The binder covered a surface of an SCP2 domain-containing protein from Bacillaceae where helices, strands and connecting loops meet. The helices presented methionine, phenylalanine and leucine among polar side chains, while the strands carried arginine and lysines. All structures and binding outcomes here were computed, and none was measured experimentally.

Target sequence: MAIEEKLKTLVTKMNEDSSGLNGLQATYSFDITDEDHLEWGVKVSPEQVELSESLLEDADCLLRMNASNFEKLLDGTLNATSAFMMGKIKAKGDLTYALKLQNVLNNYR

Starting design, a 90-residue helical minibinder: SNLLGISEEEIRIAFKVARELTKVFAEAFDDESDTELQLAKMIHKVFVRNGNKEIAKYIVTEETLEEVFEALARHMQRALSYVEIAEEAQ

Computed backbone of the complex, before any changes:
Amino acid sequence: MAIEEKLKTLVTKMNEDSSGLNGLQATYSFDITDEDHLEWGVKVSPEQVELSESLLEDADCLLRMNASNFEKLLDGTLNATSAFMMGKIKAKGDLTYALKLQNVLNNYR
Amino acid sequence: SNLLGISEEEIRIAFKVARELTKVFAEAFDDESDTELQLAKMIHKVFVRNGNKEIAKYIVTEETLEEVFEALARHMQRALSYVEIAEEAQ
Repeated sequence: MAIEEKLKTLVTKMNEDSSGLNGLQATYSFDITDEDHLEWGVKVSPEQVELSESLLEDADCLLRMNASNFEKLLDGTLNATSAFMMGKIKAKGDLTYALKLQNVLNNYR
Repeated sequence: SNLLGISEEEIRIAFKVARELTKVFAEAFDDESDTELQLAKMIHKVFVRNGNKEIAKYIVTEETLEEVFEALARHMQRALSYVEIAEEAQ
């Protein structure tokens, strides 16, 4: 499955109807380890989501995971807290932002 | 706020747990030699130090690892949720 296409589809849905963002104001960096070193920046504001094909400096939360786990996160089939405990997702920064993102993603699946 | 019956002490503990877990995960971020067992032991210690009696009953071993992770995940999710609730209520 092309995770870039899934991510762009989600961002499009979020920009079409930002009510599911629940007023979130946060920046995320995703470092996908088992593909051609894919890096994504996601800037969430209450009214829009901006996607970049690079890491954001000093993002509120930096998440590192393989492509399979990233796809599961986007699909809502990966519990972020369990994934942290099992080392499936490595996280640096404020862990509550990862939980908030998971809740937001659930609103669009 | 205490809308869900969460006491001020529970909120305070949740913040302390969240800060300590953030440090555990930050330290593990670039250390690929950490095993799941080592991570579980570090997280278990955070909860025990902060008075979690349910978590304290677990013995963390290779044999108990899956069960322990399940319990730690539940308690971590609850602590982070309490922090989120408290921050939204301010």

Each candidate was made from the best design so far, called the parent, and compared with it.

## Candidate 1: E84W

Binder Glu84, on helix 4, lay against target Lys100. Predicted affinity for the E84W variant fell sharply. It could not be placed reliably on the target, perhaps because the bulky indole did not fit there.

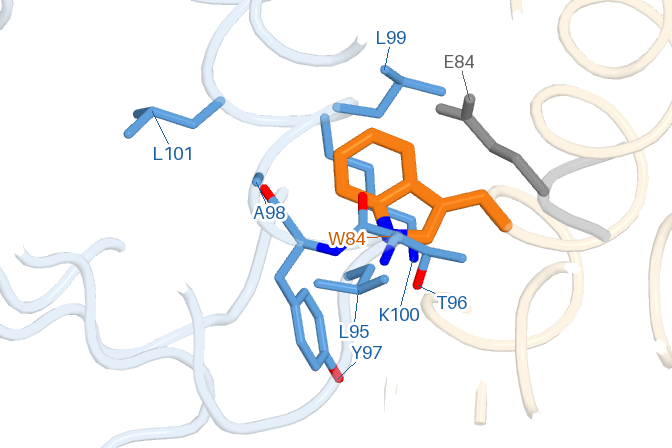
E84W laid onto the parent's pose, with the old side chain gray, the new one orange and target residues Leu95 through Leu101 blue. Each close-up shows one of several predicted models, with close polar atoms joined by dashes; a bond that most other predictions lack is treated as absent in the text.

## Candidate 2: T22N

Binder Thr22, on helix 1, only grazed target Gly93 and Leu95. Once T22N was in the sequence, modelled affinity was much higher, and this became the parent. Asn22 hydrogen-bonded to the backbone of target Leu95, suggesting that its amide reached a partner the shorter threonine could not.

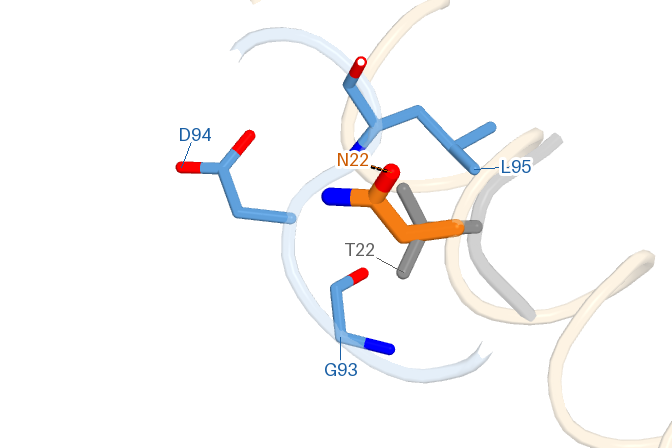
T22N beside target Gly93, Asp94 and Leu95.

## Candidate 3: L80Y

Binder Leu80, on helix 4, rested on target Leu95, Thr96 and Leu99. Applied to the parent, L80Y strongly disfavored predicted binding. Tyr80 kept those partners, but binder Met76 lost target Phe84 and binder Val83 lost target Thr96. The larger ring probably wedged the helix away from the surface.

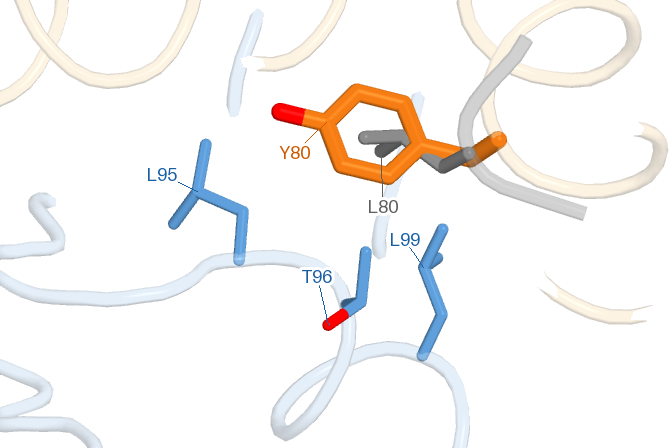
L80Y with target Leu95, Thr96 and Leu99.

## Candidate 4: L21F/L80D

Binder Leu21, on helix 1, brushed target Leu95, while binder Leu80 sat against Leu95, Thr96 and Leu99. Computed affinity for L21F/L80D dropped steeply, and no dependable bound arrangement emerged. Burying a carboxylate among leucines was a likely cost, though neither substitution was tested alone.

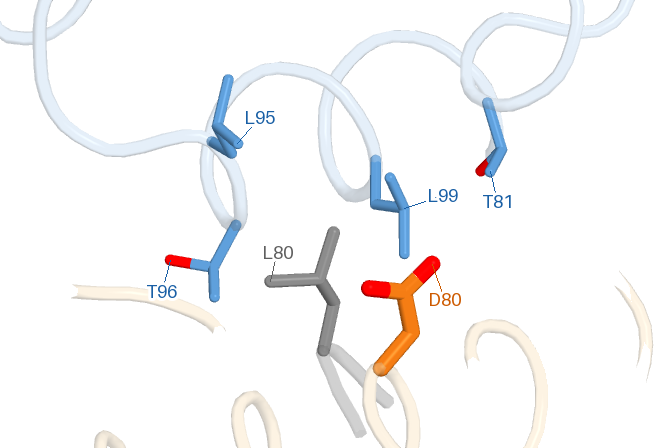
L80D laid onto the parent's pose, with target Thr81, Leu95, Thr96 and Leu99.

## Candidate 5: S81D

Binder Ser81, on helix 4, scarcely reached target Leu99. With S81D in place, expected affinity was essentially unchanged, and the parent was retained. Asp81 made the same marginal contact, so its charge probably stayed in solvent.

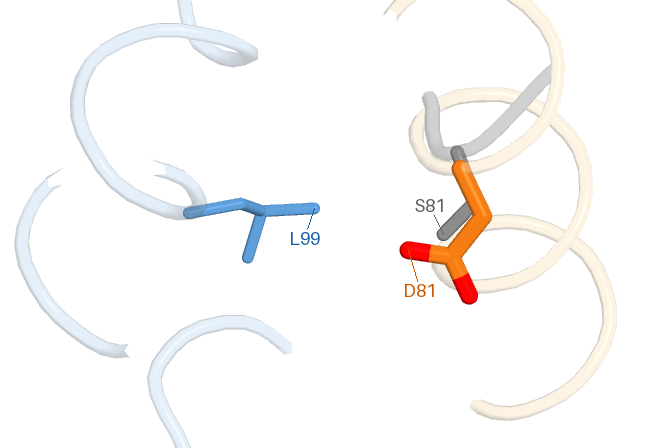
S81D near target Leu99.

## Candidate 6: E87H

Binder Glu87, on helix 4, formed a salt bridge with target Lys100. E87H weighed heavily against modelled binding. His87 found no stable partner, and binder Met76 lost contact with target Phe84. A mostly neutral histidine presumably could not replace the charge pairing that steadied this end of the helix.

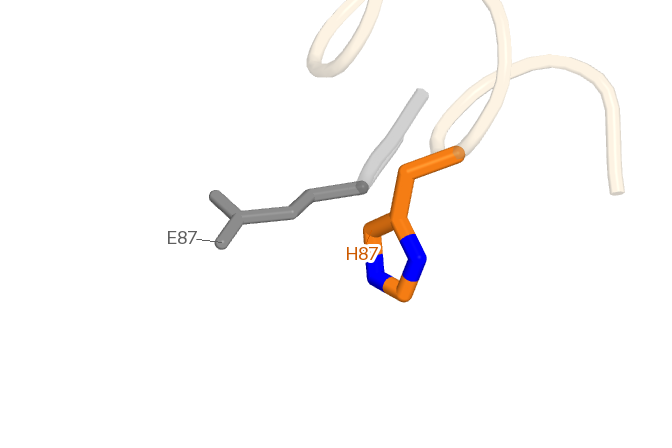
E87H with the old binder laid onto the new pose and no target residue close enough to be drawn.

## Candidate 7: F25R

Binder Phe25, on helix 1, nestled against target Phe84 and Leu95. Predicted affinity for the F25R variant was far lower. Its placement was uncertain, plausibly because a charged guanidinium suited this nonpolar patch poorly.

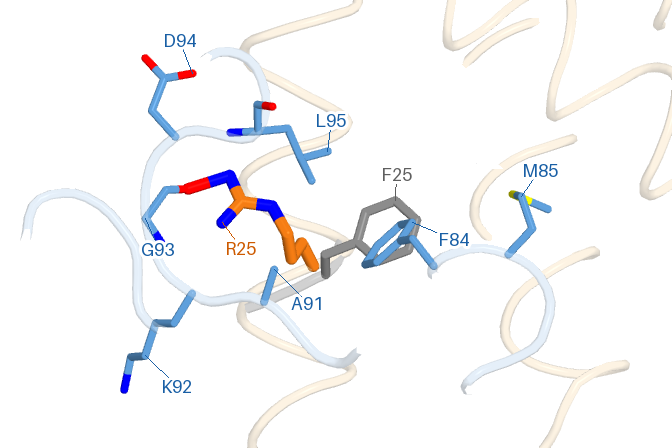
F25R with target Phe84, Met85 and Ala91 through Leu95.

## Candidate 8: A28Q/E32D

The backbone of binder Ala28, on helix 1, hydrogen-bonded to target Lys90, which binder Glu32 skimmed from the following loop. Once A28Q/E32D was introduced, computed affinity was much lower. Gln28 only brushed the lysine, Asp32 had no consistent contact, and binder Met76 lost target Phe84. The missing hydrogen bond may have mattered, but the effects of the substitutions could not be separated.

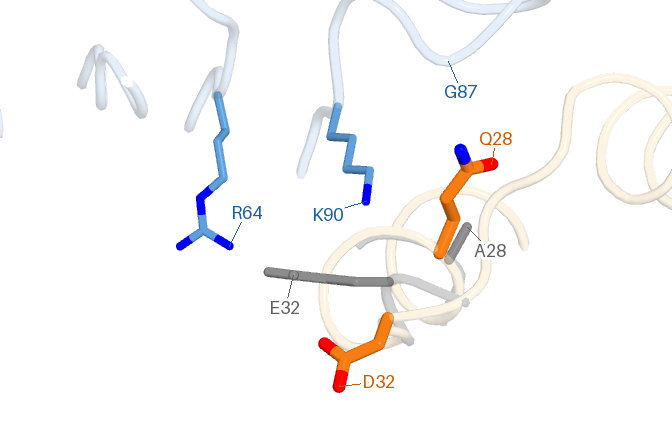
A28Q/E32D with target Arg64, Gly87 and Lys90.

## Candidate 9: E84I

Binder Glu84 still leaned on target Lys100. Applied to the parent, E84I favored predicted binding and was carried forward alongside T22N. Ile84 contacted target Thr96 and Leu99 as well as Lys100. A compact hydrophobic side chain apparently covered their nonpolar portions better than glutamate, without tryptophan's bulk.

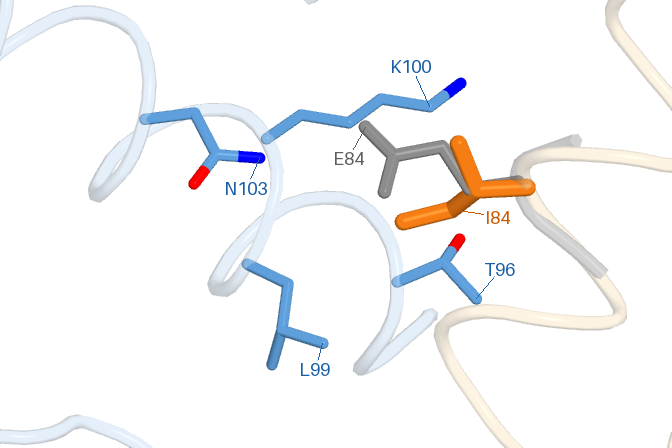
E84I with target Thr96, Leu99, Lys100 and Asn103.

## Candidate 10: A73L/L80V

On binder helix 4, Ala73 lightly touched target Thr81, Ser82 and Met85, and Leu80 covered target Leu95, Thr96 and Leu99. Modelled affinity for A73L/L80V went down sharply. Leu73 engaged its neighbors more fully, but Val80 no longer reached Leu95. Binder Met76 also lost target Phe84, and binder Gln77 lost its hydrogen bond to target Thr81. Adding bulk at one point and removing it at another may have tilted the helix.

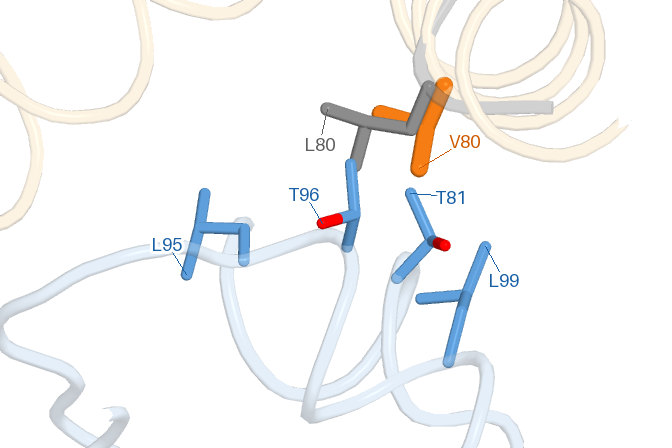
L80V with target Thr81, Leu95, Thr96 and Leu99.

## Candidate 11: E36Q

Binder Glu36, on helix 2, made glancing contact with target Met86. With E36Q in the sequence, predicted affinity stayed about level, and the substitution was not kept. Gln36 hydrogen-bonded to that methionine's backbone, a gain possibly offset by giving up bonds to water.

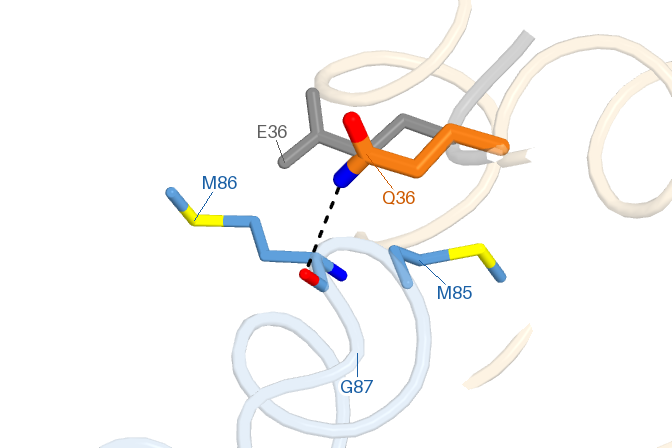
E36Q beside target Met85, Met86 and Gly87.

## Candidate 12: I84Q

Binder Ile84 lay across target Thr96, Leu99 and Lys100. I84Q disfavored computed binding, so isoleucine stayed. Gln84 kept Lys100 and hydrogen-bonded to target Asn103, and binder Met76 gained target Met85. These additions apparently did not repay the lost packing against Thr96 and Leu99.

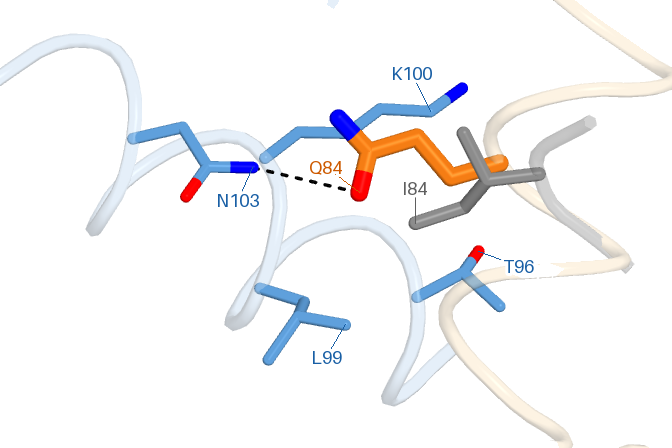
I84Q with target Thr96, Leu99, Lys100 and Asn103.

## Candidate 13: F29D/L72I

Binder Phe29, on helix 1, rested on the target's strands at Leu62, Arg64, Lys90, Ala91 and Lys92. Binder Leu72, on helix 4, met target Met85. Expected affinity for F29D/L72I fell steeply, with no trustworthy placement. Despite their positive charges, the strands may need a ring against their hydrocarbon portions, although L72I could also have contributed.

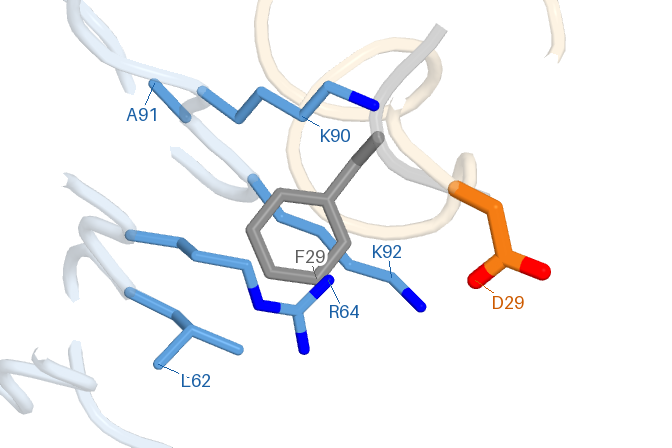
F29D laid onto the parent's pose, with target Leu62, Arg64, Lys90, Ala91 and Lys92.

## Candidate 14: M76Y

Binder Met76, on helix 4, contacted target Thr81 and Phe84. Once M76Y was present, predicted affinity was far lower. Tyr76 kept Thr81 but traded Phe84 for target Met85. Binder Phe25 also gained Met85, and binder Phe29 made a backbone hydrogen bond to target Arg64. However, binder Asn22 lost its bond to target Leu95, and binder Leu80 lost target Thr96. The rigid ring seemingly shifted an interface that flexible methionine could accommodate.

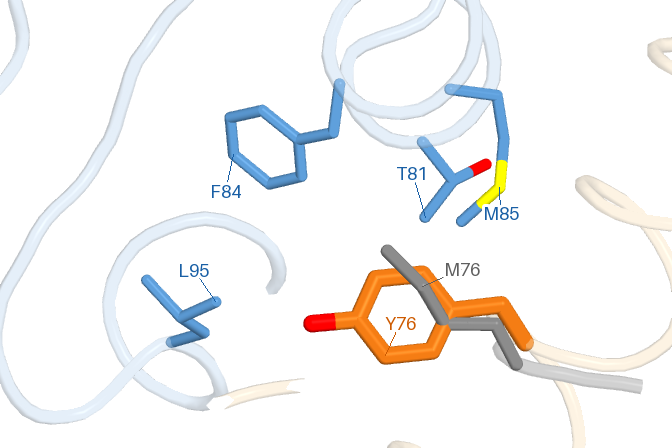
M76Y with target Thr81, Phe84, Met85 and Leu95.

## Candidate 15: D30E

Binder Asp30, in a loop, formed a salt bridge with target Lys92 in the parent, having paired with target Arg64 at the start. D30E was roughly neutral for modelled binding and was not adopted. Glu30 kept the Lys92 bridge, suggesting that the loop tolerated either length of acid.

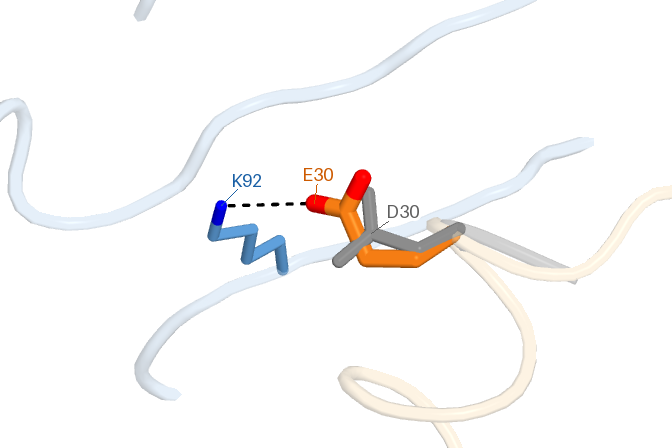
D30E beside target Lys92.

## Candidate 16: I43V/F69Q

Binder Ile43, on helix 2, and Phe69, on helix 4, both pressed against target Met85. Predicted affinity for I43V/F69Q rose, and both substitutions entered the parent. Val43 and Gln69 still contacted Met85, and Gln69 added a hydrogen bond to its backbone. Binder Ala73 settled onto target Thr81 and Ser82, and binder Met76 onto Met85, although binder Gln77 lost its bond to Thr81. The smaller side chains may together have allowed a closer fit, but neither was assessed separately.

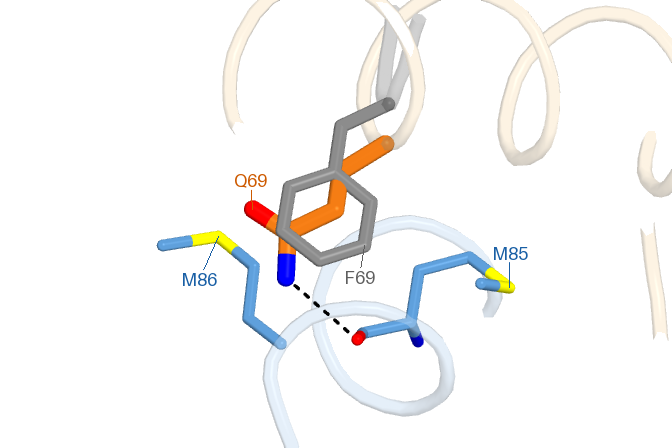
F69Q with target Met85 and Met86.

## Candidate 17: A73L/I84Q

Binder Ala73 now sat against target Thr81 and Ser82, with a backbone hydrogen bond to Thr81, while binder Ile84 covered target Thr96, Leu99 and Lys100. With A73L/I84Q, computed affinity was lower, and the parent stood. Leu73 contacted target Thr81, Ser82 and Met85, while Gln84 retained only Lys100. Binder Gln69 lost its hold on Met85, binder Gln77 switched its hydrogen bond from target Asn79 to Thr81, and binder Glu87 approached the like-charged target Asp94. Since I84Q alone had been unfavorable earlier, it might explain the decline, leaving the effect of A73L unclear.

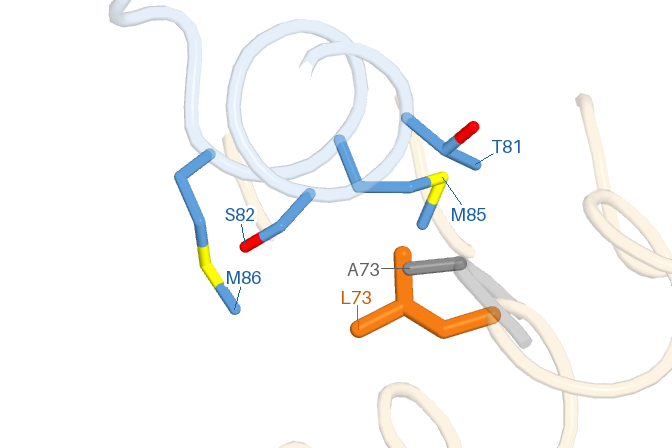
A73L with target Thr81, Ser82, Met85 and Met86.

## The final design

The best design was candidate 16, carrying T22N/I43V/F69Q/E84I. Its predicted binding was far better than that of the starting design, and its interface was modelled with confidence.

Final sequence: SNLLGISEEEIRIAFKVARELNKVFAEAFDDESDTELQLAKMVHKVFVRNGNKEIAKYIVTEETLEEVQEALARHMQRALSYVIIAEEAQ

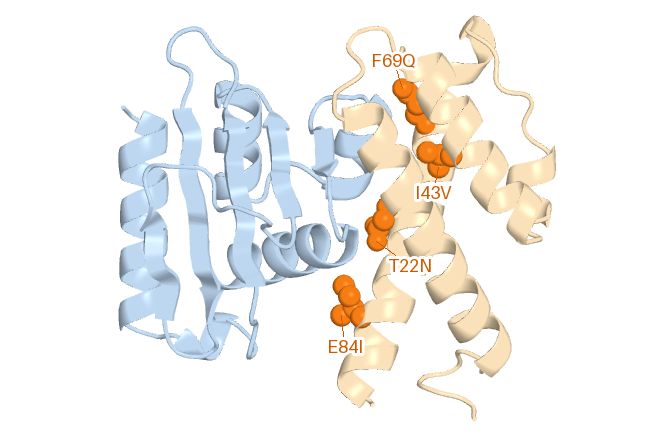
The whole final complex, with the target pale blue, the binder pale orange and side chains that differ from the start as orange spheres.

## What this target wants

The predictions favored a closely fitted hydrophobic center: binder Phe25 on target Phe84 and Leu95, flexible binder Met76 on target Thr81, Phe84 and Met85, and medium-sized aliphatic residues at binder positions 80 and 84 along the target helix from Leu95 to Lys100. The best design also kept Phe29 on the target's strands and surrounded target Met85 with Leu39, Val43, Gln69 and Leu72, though none of these positions was varied alone.

The favored polar contacts were binder Asn22 with the backbone of target Leu95, and an acid at binder position 87 with target Lys100. Modest polar substitutions at binder positions 30, 36 and 81 made little difference, and an added hydrogen bond did not guarantee a gain.

The predictions argued against large aromatics at binder positions 76, 80 and 84, against glutamine in place of Ile84, and against a charge replacing Phe25. Less directly, they also disfavored aspartate at binder positions 29 and 80, and disturbing the backbone bond from binder Ala28 to target Lys90.